# Nanobody recognition of a CMP/dCMP-type deaminase domain-containing protein

Target, CMP/dCMP-type deaminase domain-containing protein: MVGMHDDELTALAVSRALDNVADGGKPFACLIVRDGEVVVEAVNHVAQTGDPTAHAEIRAIRAAAEQGITDLTGYDVFVTAYPCPMCLGALYYAQPDRVVFAATREQEGEHYEDGNRLMTLATFYDEYAKPVEDRALPTEQGRVDDPTAPFREWTARHPS

Starting nanobody, numbered sequentially: QVQLQESGGGLVQAGGSLRLSCAASGRTFSISYMGWYRQAPGKEREFVATIFSDVVTVYADSVKGRFTISRDNAKNTVYLQMNSLKPEDTAVYYCAAVTRRSRGGIVLGRDIFDYWGQGTQVTVSS

Co-folded model of the target and the binder:
Amino acid sequence: MVGMHDDELTALAVSRALDNVADGGKPFACLIVRDGEVVVEAVNHVAQTGDPTAHAEIRAIRAAAEQGITDLTGYDVFVTAYPCPMCLGALYYAQPDRVVFAATREQEGEHYEDGNRLMTLATFYDEYAKPVEDRALPTEQGRVDDPTAPFREWTARHPS
Amino acid sequence: QVQLQESGGGLVQAGGSLRLSCAASGRTFSISYMGWYRQAPGKEREFVATIFSDVVTVYADSVKGRFTISRDNAKNTVYLQMNSLKPEDTAVYYCAAVTRRSRGGIVLGRDIFDYWGQGTQVTVSS
């Protein structure tokens, strides 16, 4: 059997994103690929479901996990655009061999705006680089007598 | 199932043109996308061009600017217009199809070319 070329897979991701737009969805798709074969395909469902985390990459990783593929070592991931910070973080946990994207942030930004108040397309990686006190999302430590208890309990139940 | 039949191959002088056709028959509604691959003697089959929609096509670097893939959905036929042919383009050209995938959703399982034609010979003389 002949697996698909990287350029075919990139174009396929773009084609699936266009299909999603025709169905009323946001213009994003993700392919999980092994040896040139698409194993999982997902599109963004944020518009369809109202779930702000229903990005194509997140849905693809979760679908793979439901099929018992919980570690993407040996897989490549193809996406329509350079991942947002949420999706890039999810990809690090999934551990694919590589991520291949079609559009750069600049190319995407010339035609698309996501409308997020706290994290815009142009600045979302810059936001993560800020000290916590300078971020647009206020974040503070709450008070509790024993904040380490959950972590100690986990380690006690899972020695080694 | 799906059957694919290529036509339009033959002998042509370097710099010439040929147009390959691939007619699909059978359960053609199940075809998601189609492409062209080629195999020269003693070499592995290689990607040439794939059409995903009327606006999304992709080409191997060696044929960009010379070859054009297109389709006629009414005839269930995909074409490969080959211009400025070179002796290096000499090969058996295969049409291939991927069958149905869920639109706008999650697709599980393998997504690889499921069906192949028997091939058509293209020979480019110097």

All structures and binding outcomes here are in silico predictions, reflecting a model's view of the interface rather than any measurement.

## G104L + I112W

Predicted affinity falls sharply with G104L + I112W, and the starting nanobody remains the template. In its CDR3, G104 grazes target V43 and H45, while I112 rests against target M1, V2 and E37. The larger replacements may crowd these sites, but the mutant cannot be placed reliably enough to tell.

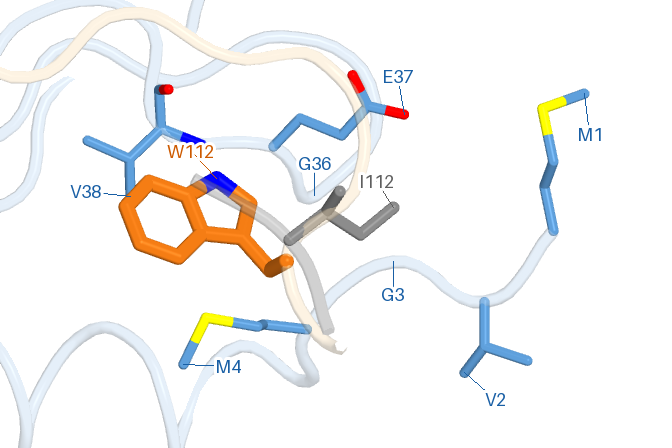
I112W near target M1, V2 and E37, with the old side chain gray, the new one orange and target residues blue. Throughout, dashed lines are the polar contacts of just the one model drawn; a bond that most other predictions lack is treated as absent in the text.

## Y33L + G104F

This mutant also underperforms badly in silico, with no dependable binding geometry. The template's Y33, in CDR1, covers target M4 and L12. Leucine may cover that hydrophobic patch less well than an aromatic ring, or phenylalanine may fit poorly at binder position 104.

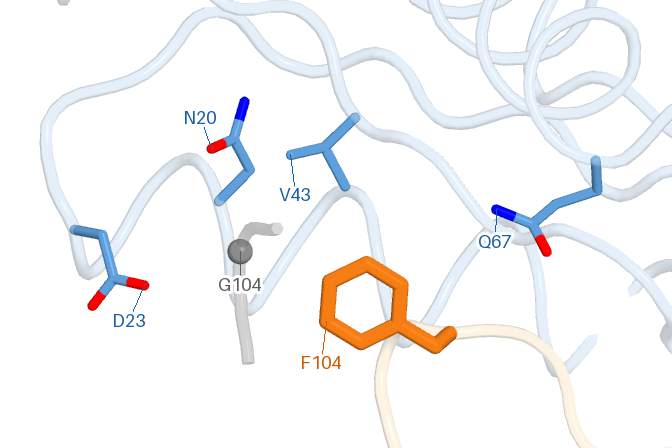
G104F overlaid on the template, near target N20, D23 and V43.

## V58I + G109Y

The modelled interface improves greatly, and V58I + G109Y becomes the template. Binder Y109 keeps glycine's backbone hydrogen bond to target V39, adding packing against that residue and a hydrogen bond to target E37. In CDR2, I58 retains target D7 and E8 but leaves A11.

The nanobody also shifts. Its R100 gains a salt bridge to target E41 and lies against the like-charged target R16, while binder Y33, Y37 and F47 lose contacts with target M4, E8 and H5, respectively. The gain could reflect either mutation or this repositioning.

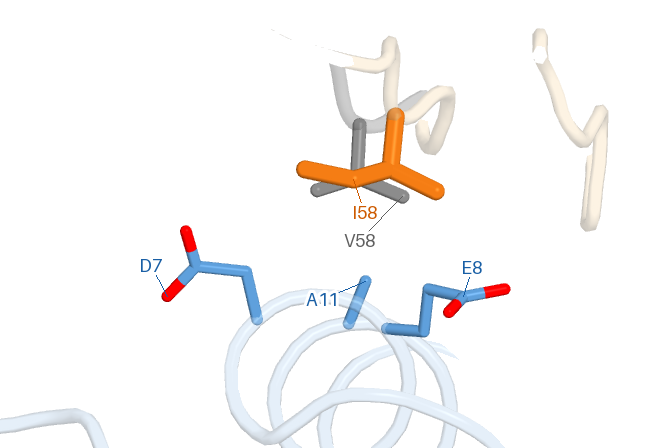
V58I beside target D7, E8 and A11.

## F52Y + V107E

With F52Y + V107E, predicted affinity drops steeply and no credible complex emerges. Binder F52 sits against target M4 and the helical residues A11, L12 and S15, a largely nonpolar surface where an added hydroxyl may be costly to bury. Binder V107 lies against target E41, so glutamate there could introduce repulsion.

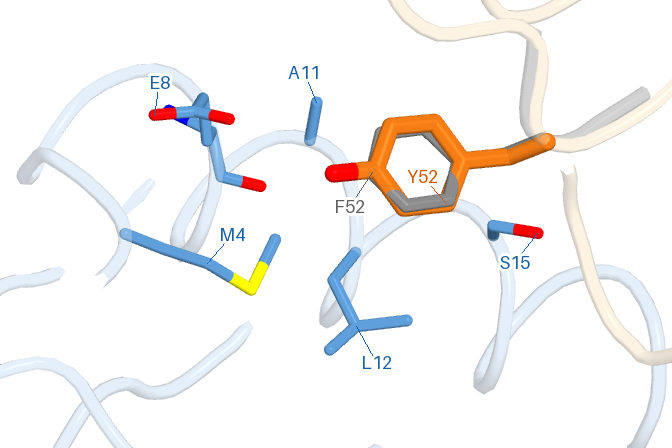
F52Y overlaid on the template, among target M4, A11, L12 and S15.

## G105L + Y109F

The modelled interface deteriorates severely, leaving the mutant's placement uncertain. In the template, G105 pairs its backbone with target V43, an arrangement leucine might disturb. Phenylalanine at binder position 109 lacks the hydroxyl that presumably bonds to target E37. The two effects cannot be separated.

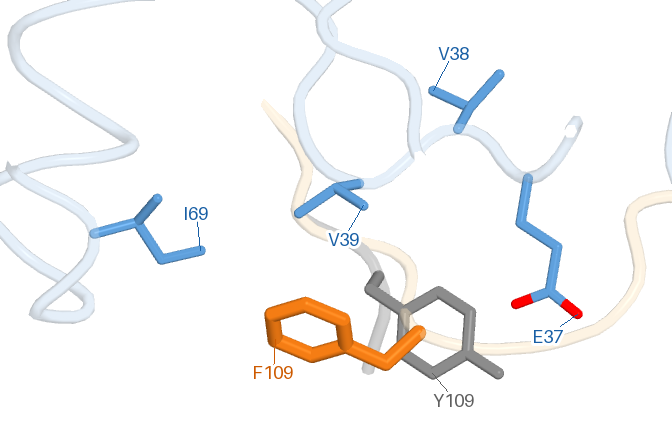
Y109F beside target E37, V38 and V39.

## G105N + D114W

Predicted affinity is essentially unchanged, so the template stays. Binder N105 preserves the backbone bond to target V43, nestles against V43 and H45, and hydrogen-bonds to target H45 and R59. Binder position 114 trades target M1 for M4.

Elsewhere, binder Y37 and T50 gain hydrogen bonds to target E8, but binder S32 loses its bond to target R16, and binder D61 approaches the like-charged target D7. Gains and losses appear to cancel.

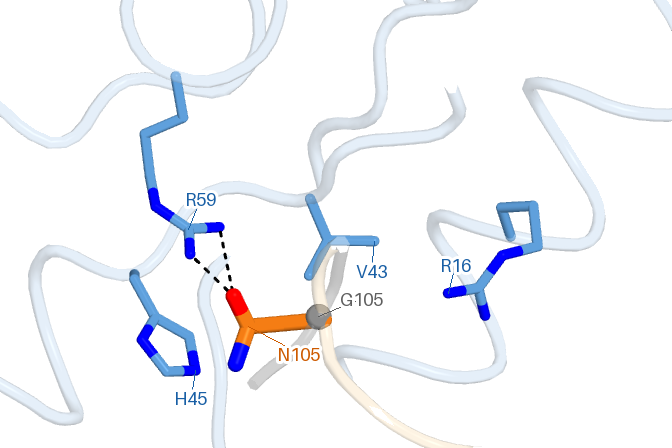
G105N with target V43, H45 and R59.

## F52M + I58K

F52M + I58K underperforms the template by a wide margin in silico and has no trustworthy pose. Methionine replaces the flat ring on the target helix with a flexible chain. Lysine looks complementary to target D7 and E8, which binder I58 touches, but any attraction fails to rescue the pair.

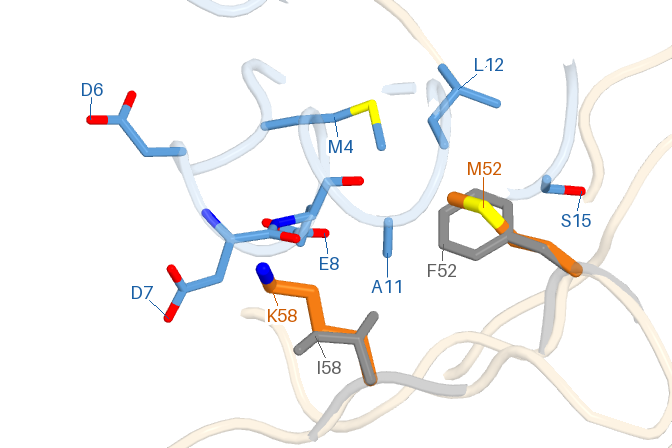
F52M + I58K overlaid on the template, along target D7, E8, A11 and L12.

## A96L + V107R

Predicted affinity falls far below the template's. Binder R107 keeps the backbone bond to target E41 and adds a salt bridge, but also brings positive charge near target R16. Binder Y109 loses its bond to target E37. Binder position 96 has no persistent target contact in either form, so any harm from leucine is probably indirect.

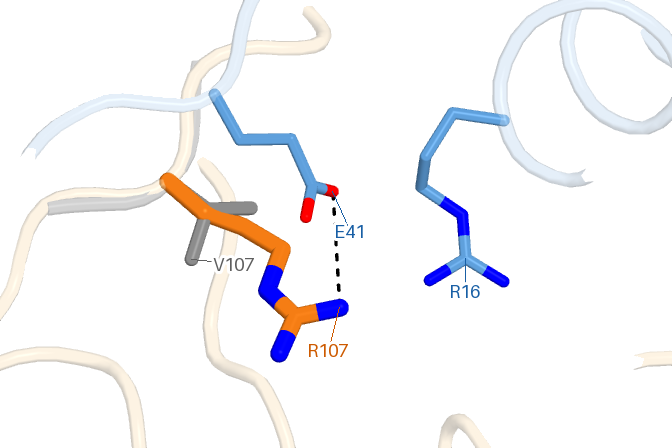
V107R with target R16 and E41.

## V56W + D114I

Here the modelled interface deteriorates greatly. Binder V56 fits against target A11 and S15, whereas tryptophan lies on V14 and S15 and hydrogen-bonds to the A11 backbone. Nearby, binder F52 and I58 lose target M4 and D7, suggesting that the large ring displaces CDR2. Binder position 114 gives up target M1 and only brushes V2.

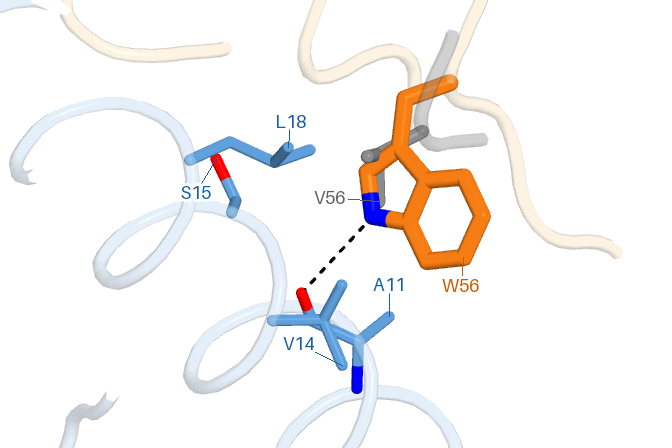
V56W beside target A11, V14, S15 and L18.

## F52S + R110S

A large fall in predicted affinity accompanies F52S + R110S, and the binding mode is unresolved. Serine is probably too small and polar to replace the ring against target M4, A11 and L12. Shortening binder R110 also removes a side chain that may supply its hydrogen bond to target Q67.

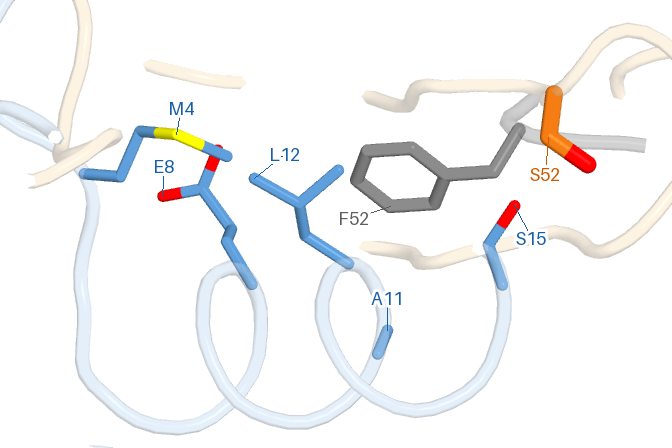
F52S overlaid on the template, facing target M4, A11, L12 and S15.

## Y109G + D114A

This mutant outperforms the template in silico and replaces it. Restoring binder G109 sacrifices tyrosine's contacts with target E37 and V39 but keeps the backbone bond to V39. Binder A114 touches target M1, as aspartate does. The contacts do not explain the gain, although shedding a negative charge could help against an acidic target.

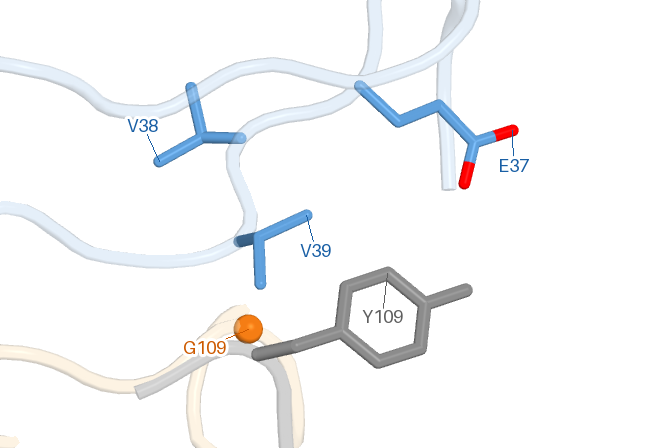
Y109G beside target E37, V38 and V39.

## I58V + R100E

Predicted affinity rises, and both mutations enter the template. Binder E100 forms a salt bridge with target R16, which arginine would repel, but exchanges the bridge to target E41 for a like-charge approach. The restored binder V58 touches target E8 as well as D7 and A11, isoleucine's partners in the preceding template.

Binder Y33, F47 and T50 also regain contacts with target M4, H5 and E8, respectively. Better seating or better charge pairing could be responsible.

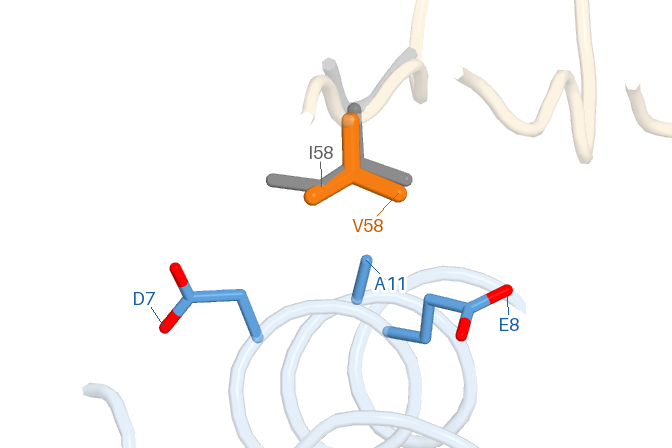
I58V against target D7, E8 and A11.

## G105K + I106V

The modelled interface deteriorates with G105K + I106V. Binder K105 leans on target H45 but loses the backbone pairing with V43, and binder G104 loses its bond to H45. Binder I106 spans target A42, R59 and A63, whereas the shorter valine reaches only A63. Both mutations plausibly loosen this end of CDR3.

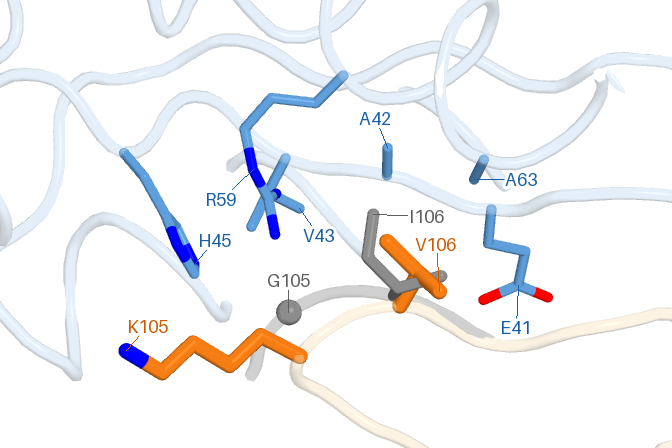
G105K + I106V among target A42, V43, H45, R59 and A63.

## V56F + G104Y

V56F + G104Y underperforms in silico. Binder F56 adds target V14 to valine's contacts, and binder Y104 keeps the backbone bonds to target H45 and R59 without adding anything. Meanwhile, binder F52 and I112 lose target M4 and M1, so the added bulk may compromise the fit at the target's N-terminus.

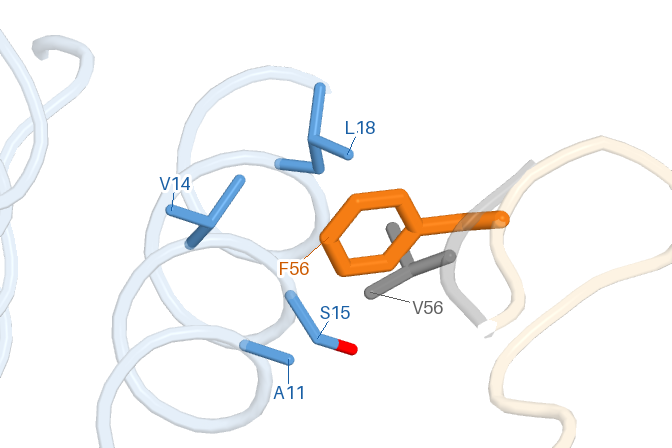
V56F beside target A11, V14, S15 and L18.

## G104V + G105F

Replacing both glycines makes predicted affinity fall sharply, with no reliable pose. In the template, their backbones bond to target V43, H45 and R59. Branched and aromatic side chains may hinder the loop conformation that these bonds require.

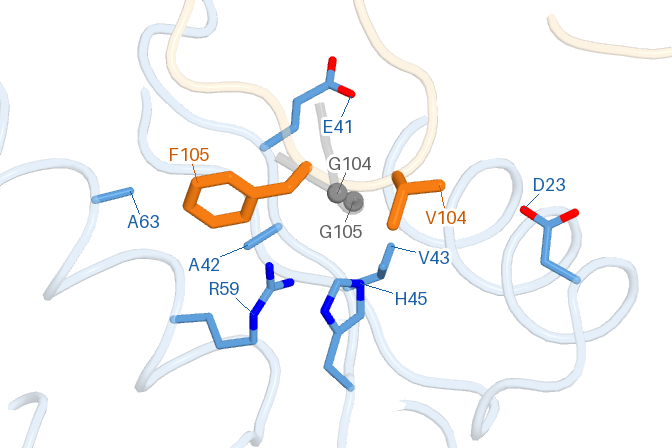
G104V + G105F near target V43, H45 and R59.

## G109Y + I112W

The modelled interface deteriorates with this pair. Binder Y109 again bonds to target E37 and lies against V39, now also touching M1. Binder W112 keeps target M1 but exchanges V38 for M4. Both mutants containing I112W fare poorly, which casts suspicion on tryptophan, though neither isolates it.

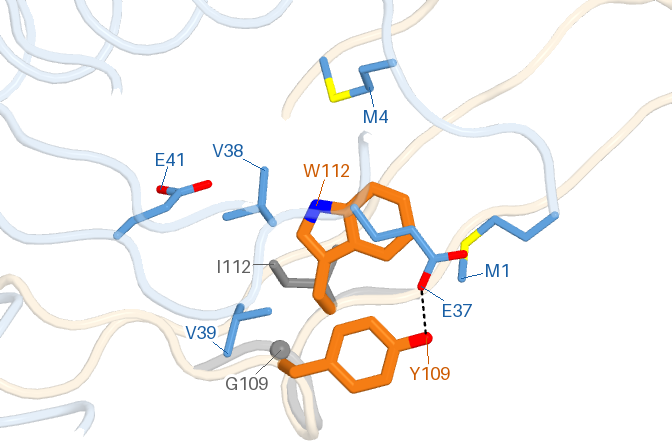
G109Y + I112W with target M1, M4, E37, V38 and V39.

## The resulting design and what the target favors

Best design overall: QVQLQESGGGLVQAGGSLRLSCAASGRTFSISYMGWYRQAPGKEREFVATIFSDVVTVYADSVKGRFTISRDNAKNTVYLQMNSLKPEDTAVYYCAAVTERSRGGIVLGRDIFAYWGQGTQVTVSS

With positions 58 and 109 reverted, this nanobody differs from the start only by R100E + D114A. It far outperforms the start in silico, and its interface is confidently predicted.

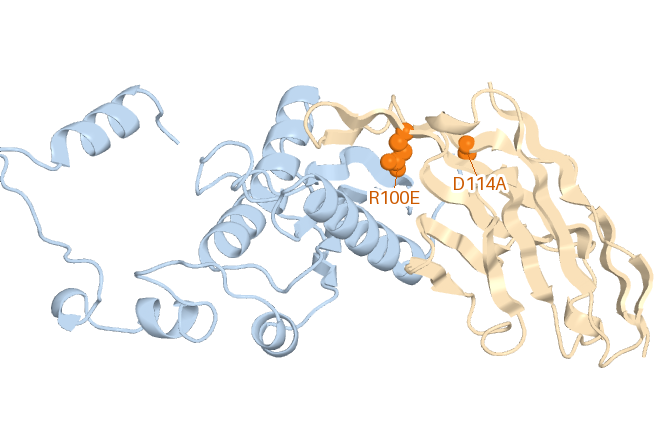
The final complex, with the target pale blue, the binder pale orange and the R100E + D114A side chains as orange spheres.

On the target's N-terminus and first helix, the predictions favor aromatic cover from binder Y33, Y37, F47, F52 and W116, alongside aliphatic V56, V58 and I112. Hydroxyls on binder Y37 and T50 suit target E8, while binder S32 and the acidic E100 engage target R16. A small, neutral residue at binder position 114 accompanies the best result.

Along target V39 to V43, they favor backbone pairing by binder G105, V107 and G109, supported by G104, the hydrophobic I106, and L108 and R110 at target Q67. Asparagine appears tolerable at binder position 105.

Because mutations come in pairs, the cautions are inferences. The predictions disfavor replacing binder F52, charging position 107, placing large rings at 56 or 112, and adding bulky side chains at 104 or 105. They generally favor preserving the fit on both target surfaces over adding contacts at one spot.